# Substitutions in a nanobody facing a cupin domain

Our target was a quercetin 2,3-dioxygenase C-terminal cupin domain-containing protein from Pseudomonas sp. BAY1663, with this sequence: MLGATVKAGETVEYRFCNRDRYGYLVLAKGQADVNGVSLNARDGAAIHGEQSIVVTATEDTELVLVDAAALH

Our starting nanobody was this: QVQLVETGGGLVQAGGSLRLSCAASGNTSGIDRMGWYRQAPGKQRELVAAIRSGGTTYYADSVQGRFTISRDNAKNAVYLQMNSLTPEDTAVYFCNAAYASEYGLSRVPTYWGQGTQVTVSS

The two are predicted to dock like this:
């Protein structure tokens, strides 16, 4: 489980070790876009099949990220 | 250091089209994501469209099907074709560029242009 604080106008990127990982991201507060999807506080995103998660904050934002293995 | 310069803003009637251009200069070799944000008076800045160096595109729901982002990697330029404009599209449009990260979580260098006004009259 990873956490980040992102100030308005800043970008963070989480790069997966491979595209077969699942990412689960929740905004605790603020507003940001996550791989092109706009999220508000308490919103979450499930990400799969991507090499990275790109977060650009439009307000001061706090987020939590989980990176998990795929199930087969 | 990256400088971003927007052009192509202006006044247009509803139903019309505009094409925005943004050119990056300076140390541009690390830029991966480029895109457009907009901010209307009294509102928060929001993502309009973004494109990565590999060509993957993202669009806000409110512009999907009407706006097209494209990119010229050789010129380090990004373009936004805006069709079927409505007064709700009126805003200052900002070009944005961000570097790629390495493995794991990192803050990446991020740059913003000064903005170009788009006004859509009814």
């Amino acid at each position: 489980m990873l956490g980040a604080t992102v100030k308005a106008g800043e970008t963070v990127e989480y790069r997966f070790c491979n595209r077969d990982r699942y990412g689960y991201l929740v905004l605790a507060k603020g507003q940001a876009d996550v791989n092109g999807v706009s999220l508000n506080a308490r919103d979450g995103a499930a990400i799969h099949g991507e090499q990275s998660i790109v977060v650009t904050a439009t307000e001061d934002t706090e987020l939590v990220l989980v990176d998990a293995a795929a199930l087969h | 250091q990256v400088q971003l310069v927007e052009t192509g803003g202006g006044l247009v009637q509803a139903g019309g089209s505009l094409r925005l251009s943004c050119a990056a200069s300076g140390n541009t070799s690390g830029i991966d994501r480029m895109g457009w944000y907009r901010q209307a008076p009294g509102k928060q800045r929001e993502l309009v469209a973004a494109i990565r160096s590999g060509g993957t595109t993202y669009y806000a729901d409110s512009v999907q099907g009407r706006f097209t982002i494209s990119r010229d990697n050789a010129k380090n330029a990004v373009y936004l074709q805006m069709n079927s404009l409505t007064p709700e599209d009126t805003a200052v449009y900002f070009c944005n560029a961000a570097y790629a990260s390495e493995y794991g979580l990192s803050r990446v260098p991020t740059y913003w242009g000064q903005g170009t006004q788009v006004t859509v009259s009814s």

The site consisted largely of strands. The nanobody's CDR3 loop ran along target residues Gly9 to Cys17, while its other loops and framework reached target Asp33, Asn35, Gly36 and residues between Ser52 and Glu59. Numbering is sequential along each chain and follows no antibody scheme.

All the structures were computed, and every verdict on binding came from assessing those modelled interfaces, with nothing measured. We compared each mutant with the best design so far, the reference, which at first was the starting nanobody.

## 1. Ser101Gly

One would expect the Ser101Gly mutant to bind far more tightly than the reference. In CDR3, the serine had packed against target Glu13 and hydrogen-bonded to it, while its backbone bonded to both Glu13 and Arg15. Glycine kept only the backbone bond to Glu13, so the contacts alone did not explain the gain. Perhaps the loop needed the room, or a backbone shape that glycine adopts easily. This mutant became the reference.

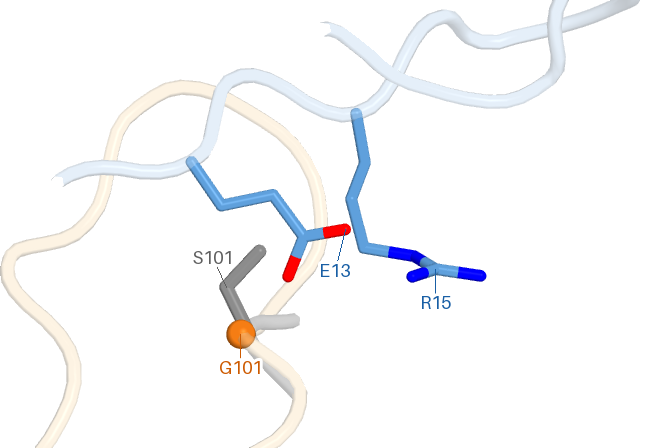
Ser101Gly beside target Glu13 and Arg15, with the old side chain gray, the new one orange and target residues blue. In every panel, a dashed line is a polar contact in that particular model; the text goes by what most predictions agree on, which may be fewer bonds.

## 2. Glu102Asn and Gly104Met

Grafting Glu102Asn and Gly104Met onto the reference greatly loosened its predicted grip. CDR3 position 102 only grazed target Arg15, before and after. Gly104, however, had paired backbone to backbone with Arg15, and methionine lost that bond, merely brushing target Glu13 and Tyr14. That made the methionine the likelier culprit, though the pair could not prove it, and we kept neither.

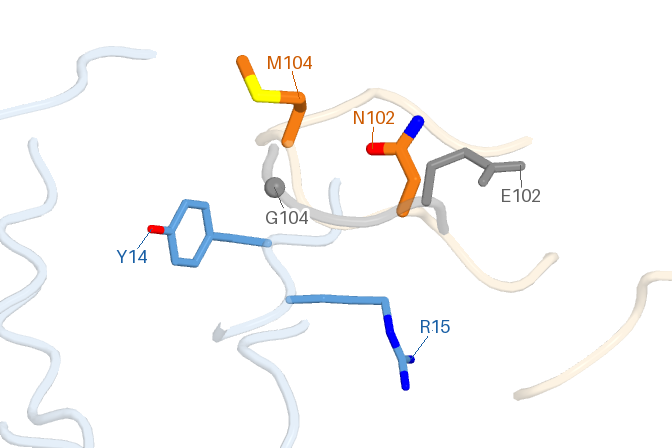
Gly104Met and Glu102Asn near target Tyr14 and Arg15.

## 3. Gly101Tyr

If Gly101Tyr was made, the nanobody was predicted to bind far worse. Glycine's backbone had bonded to target Glu13, but the mutant could not be placed reliably on the target, leaving no new contacts to interpret. An aromatic ring plausibly overfilled the space, and glycine stayed.

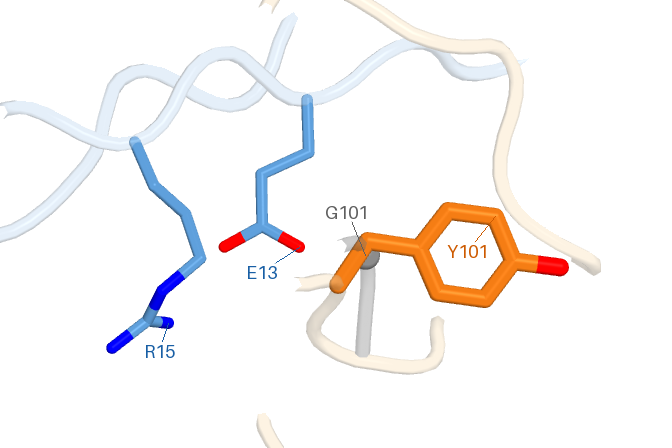
Gly101Tyr with target Glu13 and Arg15.

## 4. Gly101Ala

The Gly101Ala mutant, by prediction, should bind much less tightly than the reference. Alanine preserved the backbone bond to target Glu13 and added packing against Glu13 and Arg15. Even a methyl group seemed to be too much here, a reminder that extra contact need not mean a better fit. We kept glycine.

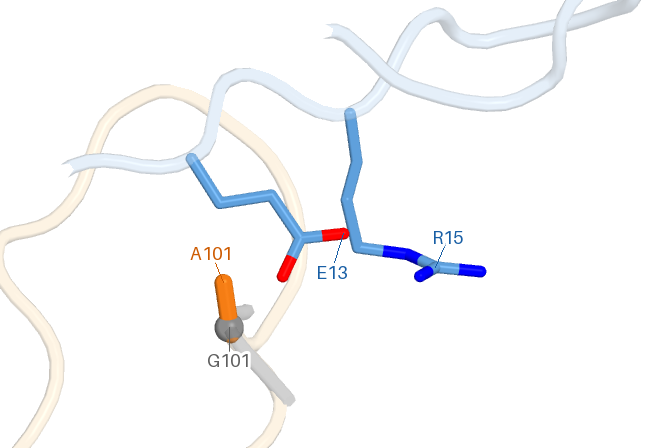
Gly101Ala between target Glu13 and Arg15.

## 5. Thr110Leu

With Thr110Leu, the modelled association seemed to deteriorate sharply. This CDR3 threonine had packed on target Thr11 and hydrogen-bonded to both its side chain and its backbone. The mutant gave no trustworthy binding arrangement, so we could only infer that the hydroxyl, which leucine lacks, had been important. Threonine remained.

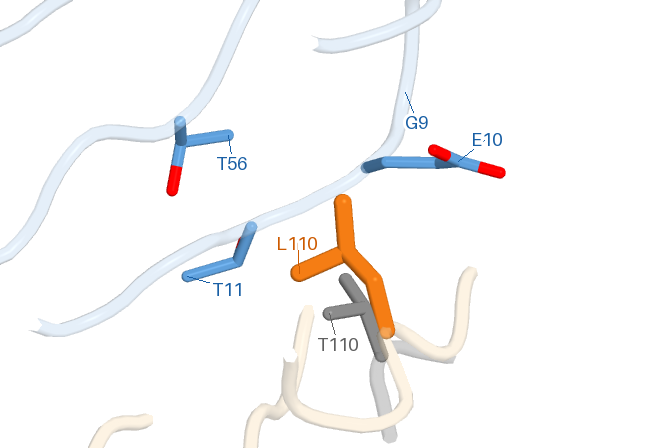
Thr110Leu, overlaid on the reference pose, near target Gly9, Glu10, Thr11 and Thr56.

## 6. Tyr103Leu

Carrying Tyr103Leu, the nanobody was probably a stronger binder than the reference, according to the prediction. The CDR3 tyrosine had rested against Phe16 and Cys17 in a target loop, whereas leucine touched only Cys17. Losing a contact did not explain an improvement, but a smaller nonpolar side chain may have settled more comfortably against the cysteine. This became the new reference.

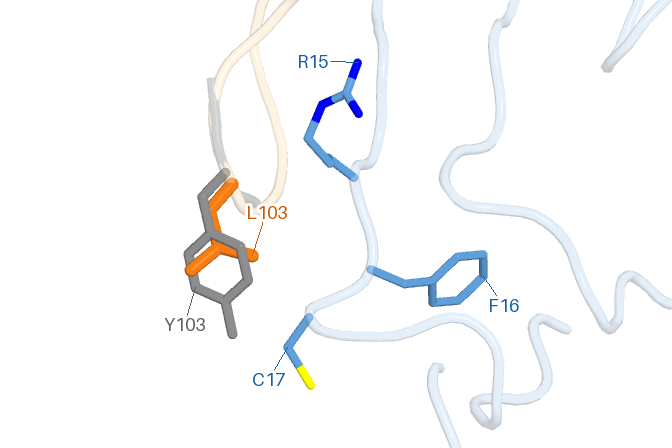
Tyr103Leu beside target Arg15, Phe16 and Cys17.

## 7. Ala98Val and Glu102Pro

One would expect the mutant with Ala98Val and Glu102Pro to bind more tightly than the reference. Valine packed on target Thr11 as alanine had, and proline, like glutamate, hardly met the target. Elsewhere in CDR3, Val108 gained packing on target Glu13, and Thr110 lost its bond to the backbone of Thr11. Valine may have filled space better, or proline may have stiffened the loop, but we could not divide the credit. Both went into the new reference.

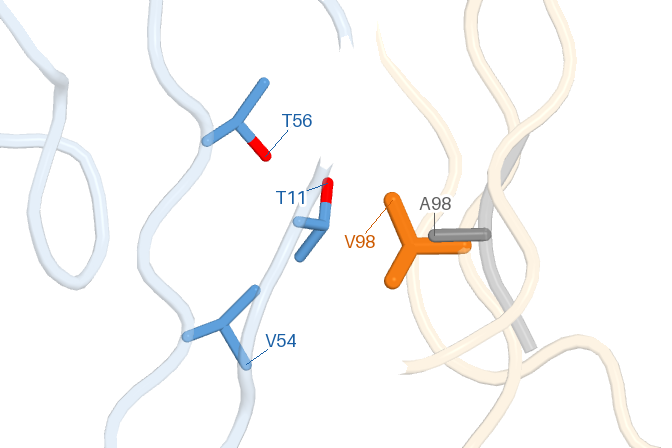
Ala98Val with target Thr11, Val54 and Thr56.

## 8. Gly101Ser

Grafting Gly101Ser onto this reference weakened its computed hold considerably. Glycine's backbone now bonded to both target Glu13 and Arg15. Serine kept the backbone bond to Arg15 but met Glu13 with its side chain instead, and the nanobody's Val108 lost its packing there. The preference for glycine had apparently survived the neighbouring substitutions, so we retained it.

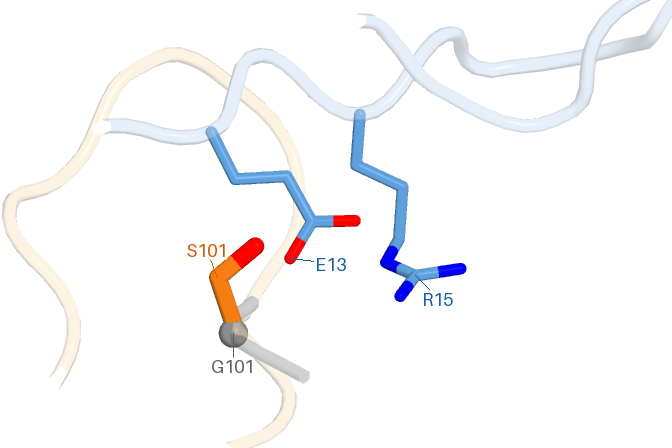
Gly101Ser next to target Glu13 and Arg15.

## 9. Gly101Asn

If Gly101Asn was introduced, predicted binding became far worse. In place of glycine's backbone bonds to target Glu13 and Arg15, we had a complex too uncertain to read. Asparagine can often adopt glycine-like backbone angles, so this hinted that lack of room was part of the problem. The reference stood.

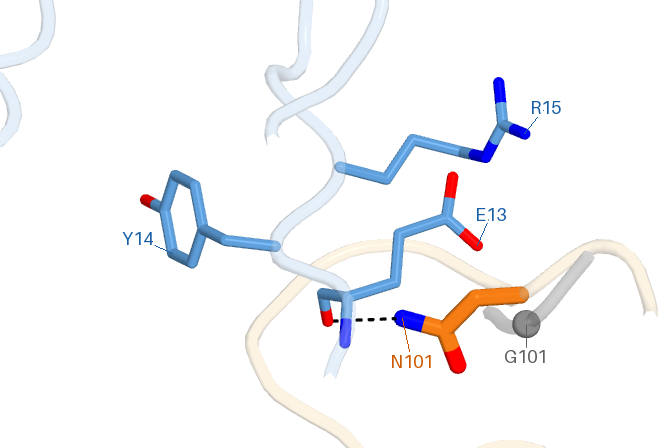
Gly101Asn near target Glu13, Tyr14 and Arg15.

## 10. Tyr58Gln

The Tyr58Gln mutant should, on the modelling, bind about as well as the reference. In CDR2, glutamine preserved tyrosine's packing on target Asn35 and Gly36 and added a hydrogen bond to the Asn35 backbone. The nanobody's Arg52 gained hydrogen bonds but lost its salt bridge to target Glu13, and its Arg33 traded a bond to target Thr56 for packing on Val54. These shifts may have cancelled out, and tyrosine stayed.

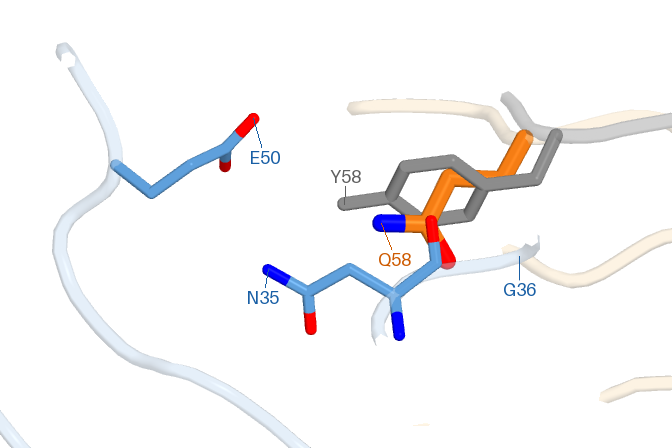
Tyr58Gln beside target Asn35, Gly36 and Glu50.

## 11. Gly104Ser

With Gly104Ser, the predicted association fell off steeply. Like methionine earlier, serine lost the backbone pairing with target Arg15 and only skimmed Glu13 and Tyr14. The nanobody's Leu103 also left target Cys17, although Leu105 picked up target Ala4. Since a small side chain alone did this, the pairing probably required a backbone shape suited to glycine, which we kept.

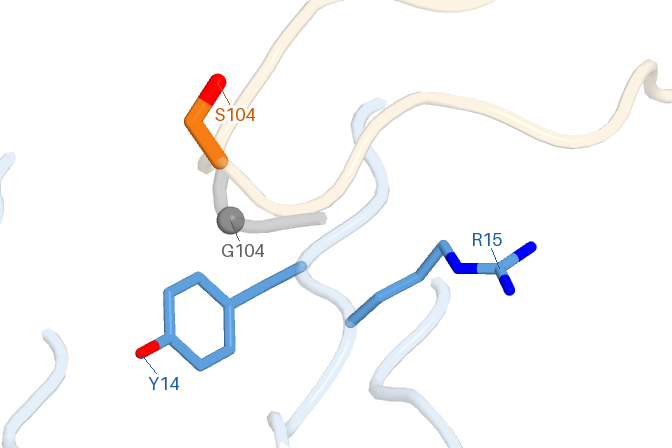
Gly104Ser with target Tyr14 and Arg15.

## 12. Val98Ile

Carrying Val98Ile, the nanobody was probably no different from the reference in predicted affinity. Isoleucine still packed on target Thr11 and also reached Val54, while the nanobody's Arg33 lost its hydrogen bond to target Thr56. There seemed to be room for another carbon but no net reward, so valine remained.

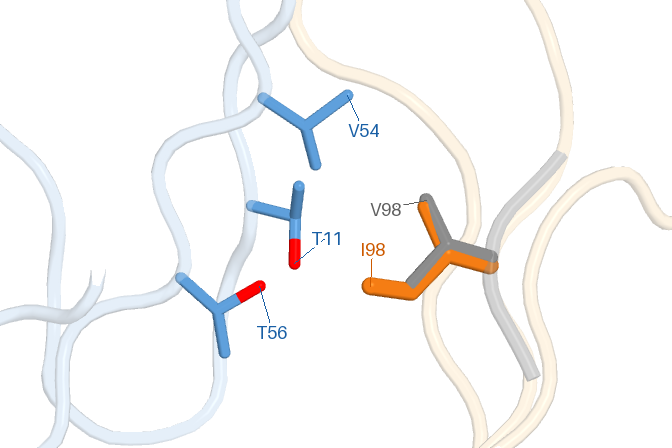
Val98Ile among target Thr11, Val54 and Thr56.

## 13. Val98Ile and Gly101Ser

One would expect the mutant combining Val98Ile and Gly101Ser to bind far more weakly than the reference. Isoleucine packed on target Thr11, and serine kept both backbone bonds while adding side-chain contacts with target Glu13. The hydrogen bond to target Thr56 passed from the nanobody's Arg33 to its Tyr37. The contacts did not account for the drop, but the single mutants pointed to serine. Neither substitution was adopted.

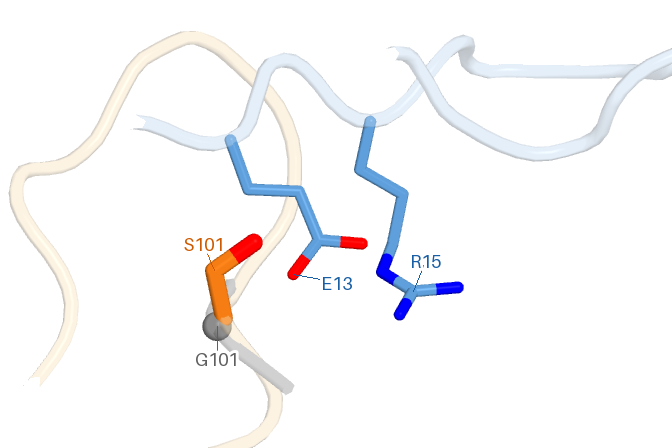
Gly101Ser in the double mutant, beside target Glu13 and Arg15.

## 14. Asp32Arg and Leu103Asp

Grafting Asp32Arg and Leu103Asp onto the reference severely loosened its modelled grip. In CDR1, Asp32 had sat near the like charge of target Glu13; arginine formed a salt bridge there but approached the positive Arg15. Asp103 bridged to target Arg15 and gave up the packing on Cys17. Meanwhile, the nanobody's Arg52 left target Glu13 and Ser52 for Glu50.

With opposite charges side by side on the target, reversing a binder charge could simply exchange one repulsion for another. Losing the nonpolar contact may also have hurt. We could not separate the two substitutions and dropped both.

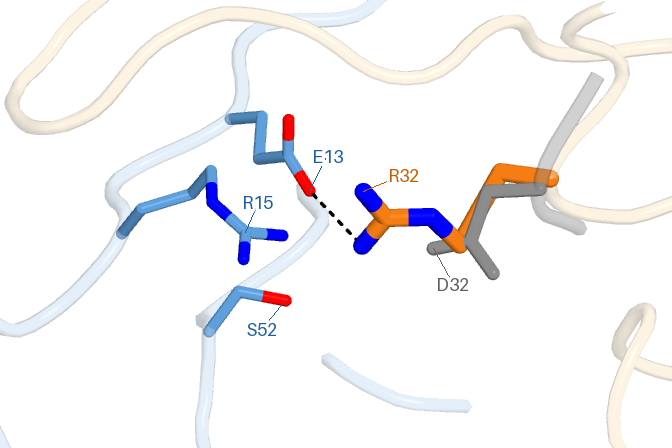
Asp32Arg facing target Glu13, Arg15 and Ser52.

## 15. Arg33His

If Arg33His was made, the nanobody was expected to bind worse. This CDR1 arginine had formed a salt bridge with target Asp33 and a hydrogen bond with Thr56. Histidine, shorter and mostly neutral, only packed on target Val54, and the nanobody's Arg52 lost its bridge to Glu13. The latter bridge and the Thr56 bond had been lost before without net cost, which suggested that the Asp33 bridge mattered most. Arginine stayed.

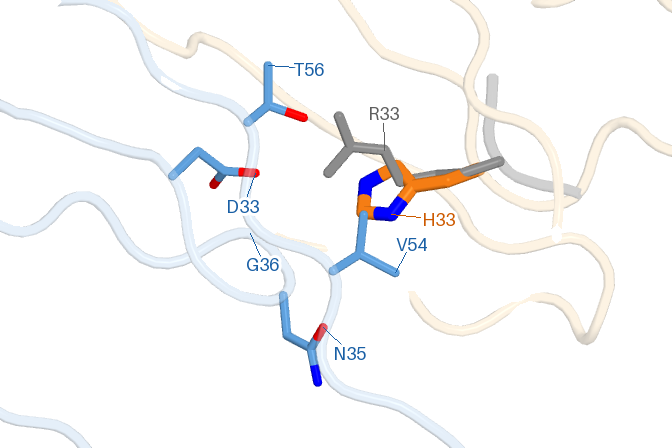
Arg33His near target Asp33, Asn35, Gly36, Val54 and Thr56.

## 16. Tyr58Met and Ala100Ser

The mutant with Tyr58Met and Ala100Ser should bind about as well as the reference, the prediction said. Methionine covered target Asn35 and Gly36 as tyrosine had, and CDR3 position 100 remained only loosely in touch with target Glu13 and Arg15. The framework's Tyr37 lost its packing on target Asp33. Position 58 again seemed not to need a ring, but the reference was unchanged.

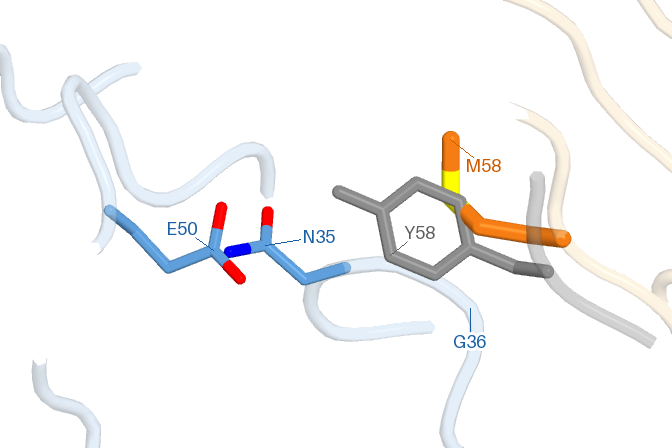
Tyr58Met with target Asn35, Gly36 and Glu50.

## 17. Arg107Tyr

With Arg107Tyr, the computed association seemed to hold. The CDR3 arginine had hydrogen-bonded to the backbone of target Thr5. Tyrosine did likewise and added packing on Thr5 and Val12. A positive charge was apparently dispensable here, yet the extra packing brought no clear gain, so we kept arginine.

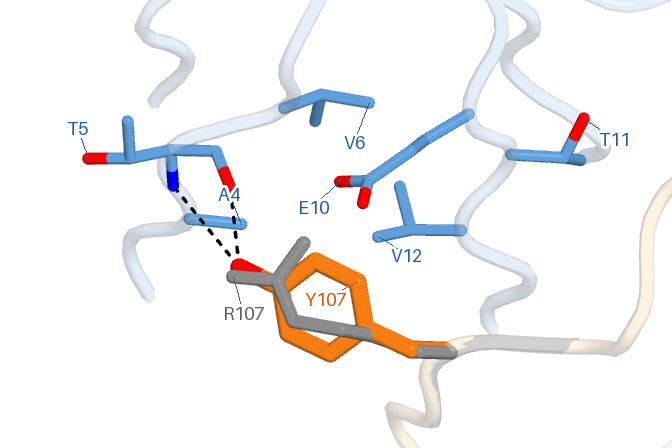
Arg107Tyr among target Ala4, Thr5, Val6, Glu10, Thr11 and Val12.

## 18. Thr110Ile

Carrying Thr110Ile, the nanobody was probably a weaker binder than the reference in the model. Isoleucine packed on target Thr11 but could not hydrogen-bond to it. The nanobody's Val98 lost contact with Thr11, and polar contacts shifted around CDR1 and CDR2. As with leucine, the missing hydroxyl was a plausible cause, and sharing threonine's branched shape may have softened the loss. Threonine was retained.

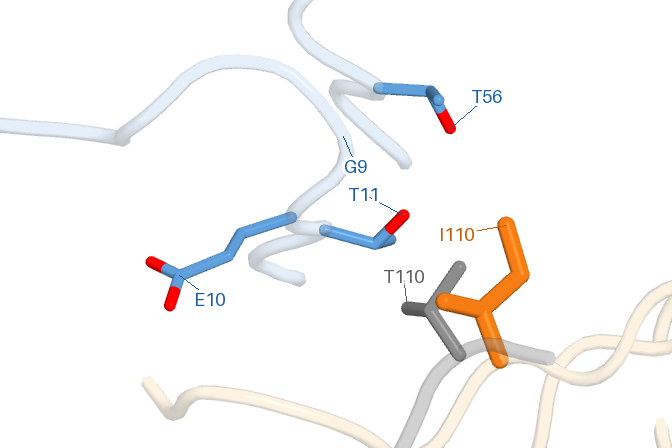
Thr110Ile beside target Gly9, Glu10, Thr11 and Thr56.

## 19. Leu103Trp

One would expect the Leu103Trp mutant to bind more weakly than the reference. Tryptophan gave up leucine's packing on target Cys17 and only glanced off Arg15. Together with the tyrosine result, this suggested that bulky rings fitted poorly here. Leucine stayed.

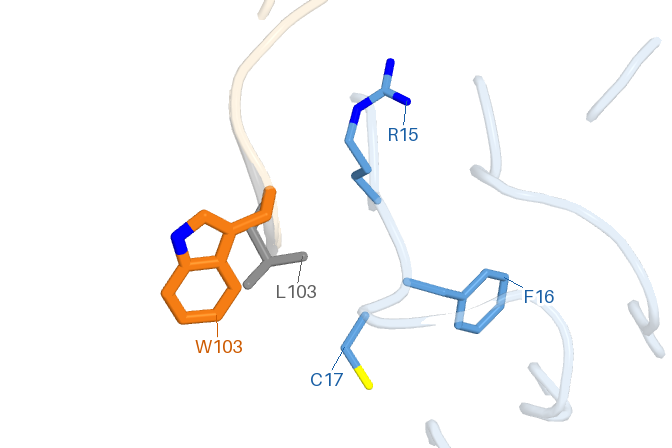
Leu103Trp near target Arg15, Phe16 and Cys17.

## What the target asked of a binder

The best design was the seventh mutant, carrying Ala98Val, Ser101Gly, Glu102Pro and Tyr103Leu. Its interface was modelled with confidence, and it was predicted to bind far better than the starting nanobody.

Its sequence was: QVQLVETGGGLVQAGGSLRLSCAASGNTSGIDRMGWYRQAPGKQRELVAAIRSGGTTYYADSVQGRFTISRDNAKNAVYLQMNSLTPEDTAVYFCNAVYAGPLGLSRVPTYWGQGTQVTVSS

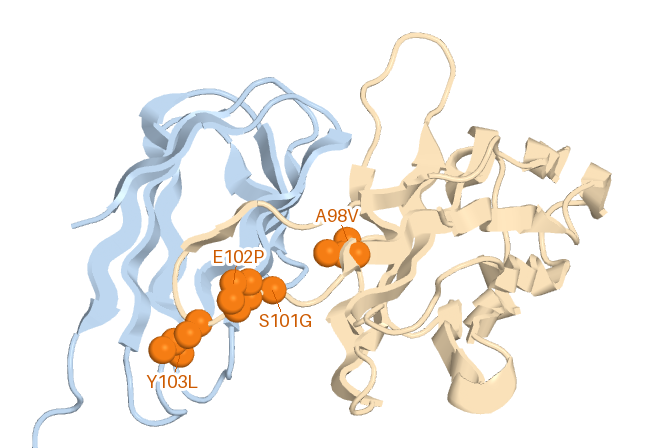
The final complex, with the target pale blue, the nanobody pale orange and the side chains that differ from the start as orange spheres.

Above all, the predictions favored a CDR3 whose backbone could lie along the target's strand. Gly104, Ser106 and Val108 paired with the backbones of target Arg15, Glu13 and Thr11, and glycine was preferred at both 101 and 104. Position 103 favored a medium-sized nonpolar side chain against target Cys17, and 110 a small hydroxyl-bearing one against Thr11. Valine or isoleucine suited 98, alongside proline at 102.

Outside CDR3, the predictions favored arginine at 33, facing the target's Asp33, while position 58 accepted several side chains, and 107 in CDR3 was also tolerant. The nanobody's Tyr37, Gln44, Leu47, Arg52, Leu105 and Trp112 contributed contacts but were never varied.

The predictions argued against adding side chains at 101 or 104, bulky rings at 103, purely nonpolar residues at 110, and the paired charge substitutions at 32 and 103. At this site, leaving the loop room to fit appeared to matter more than adding contacts.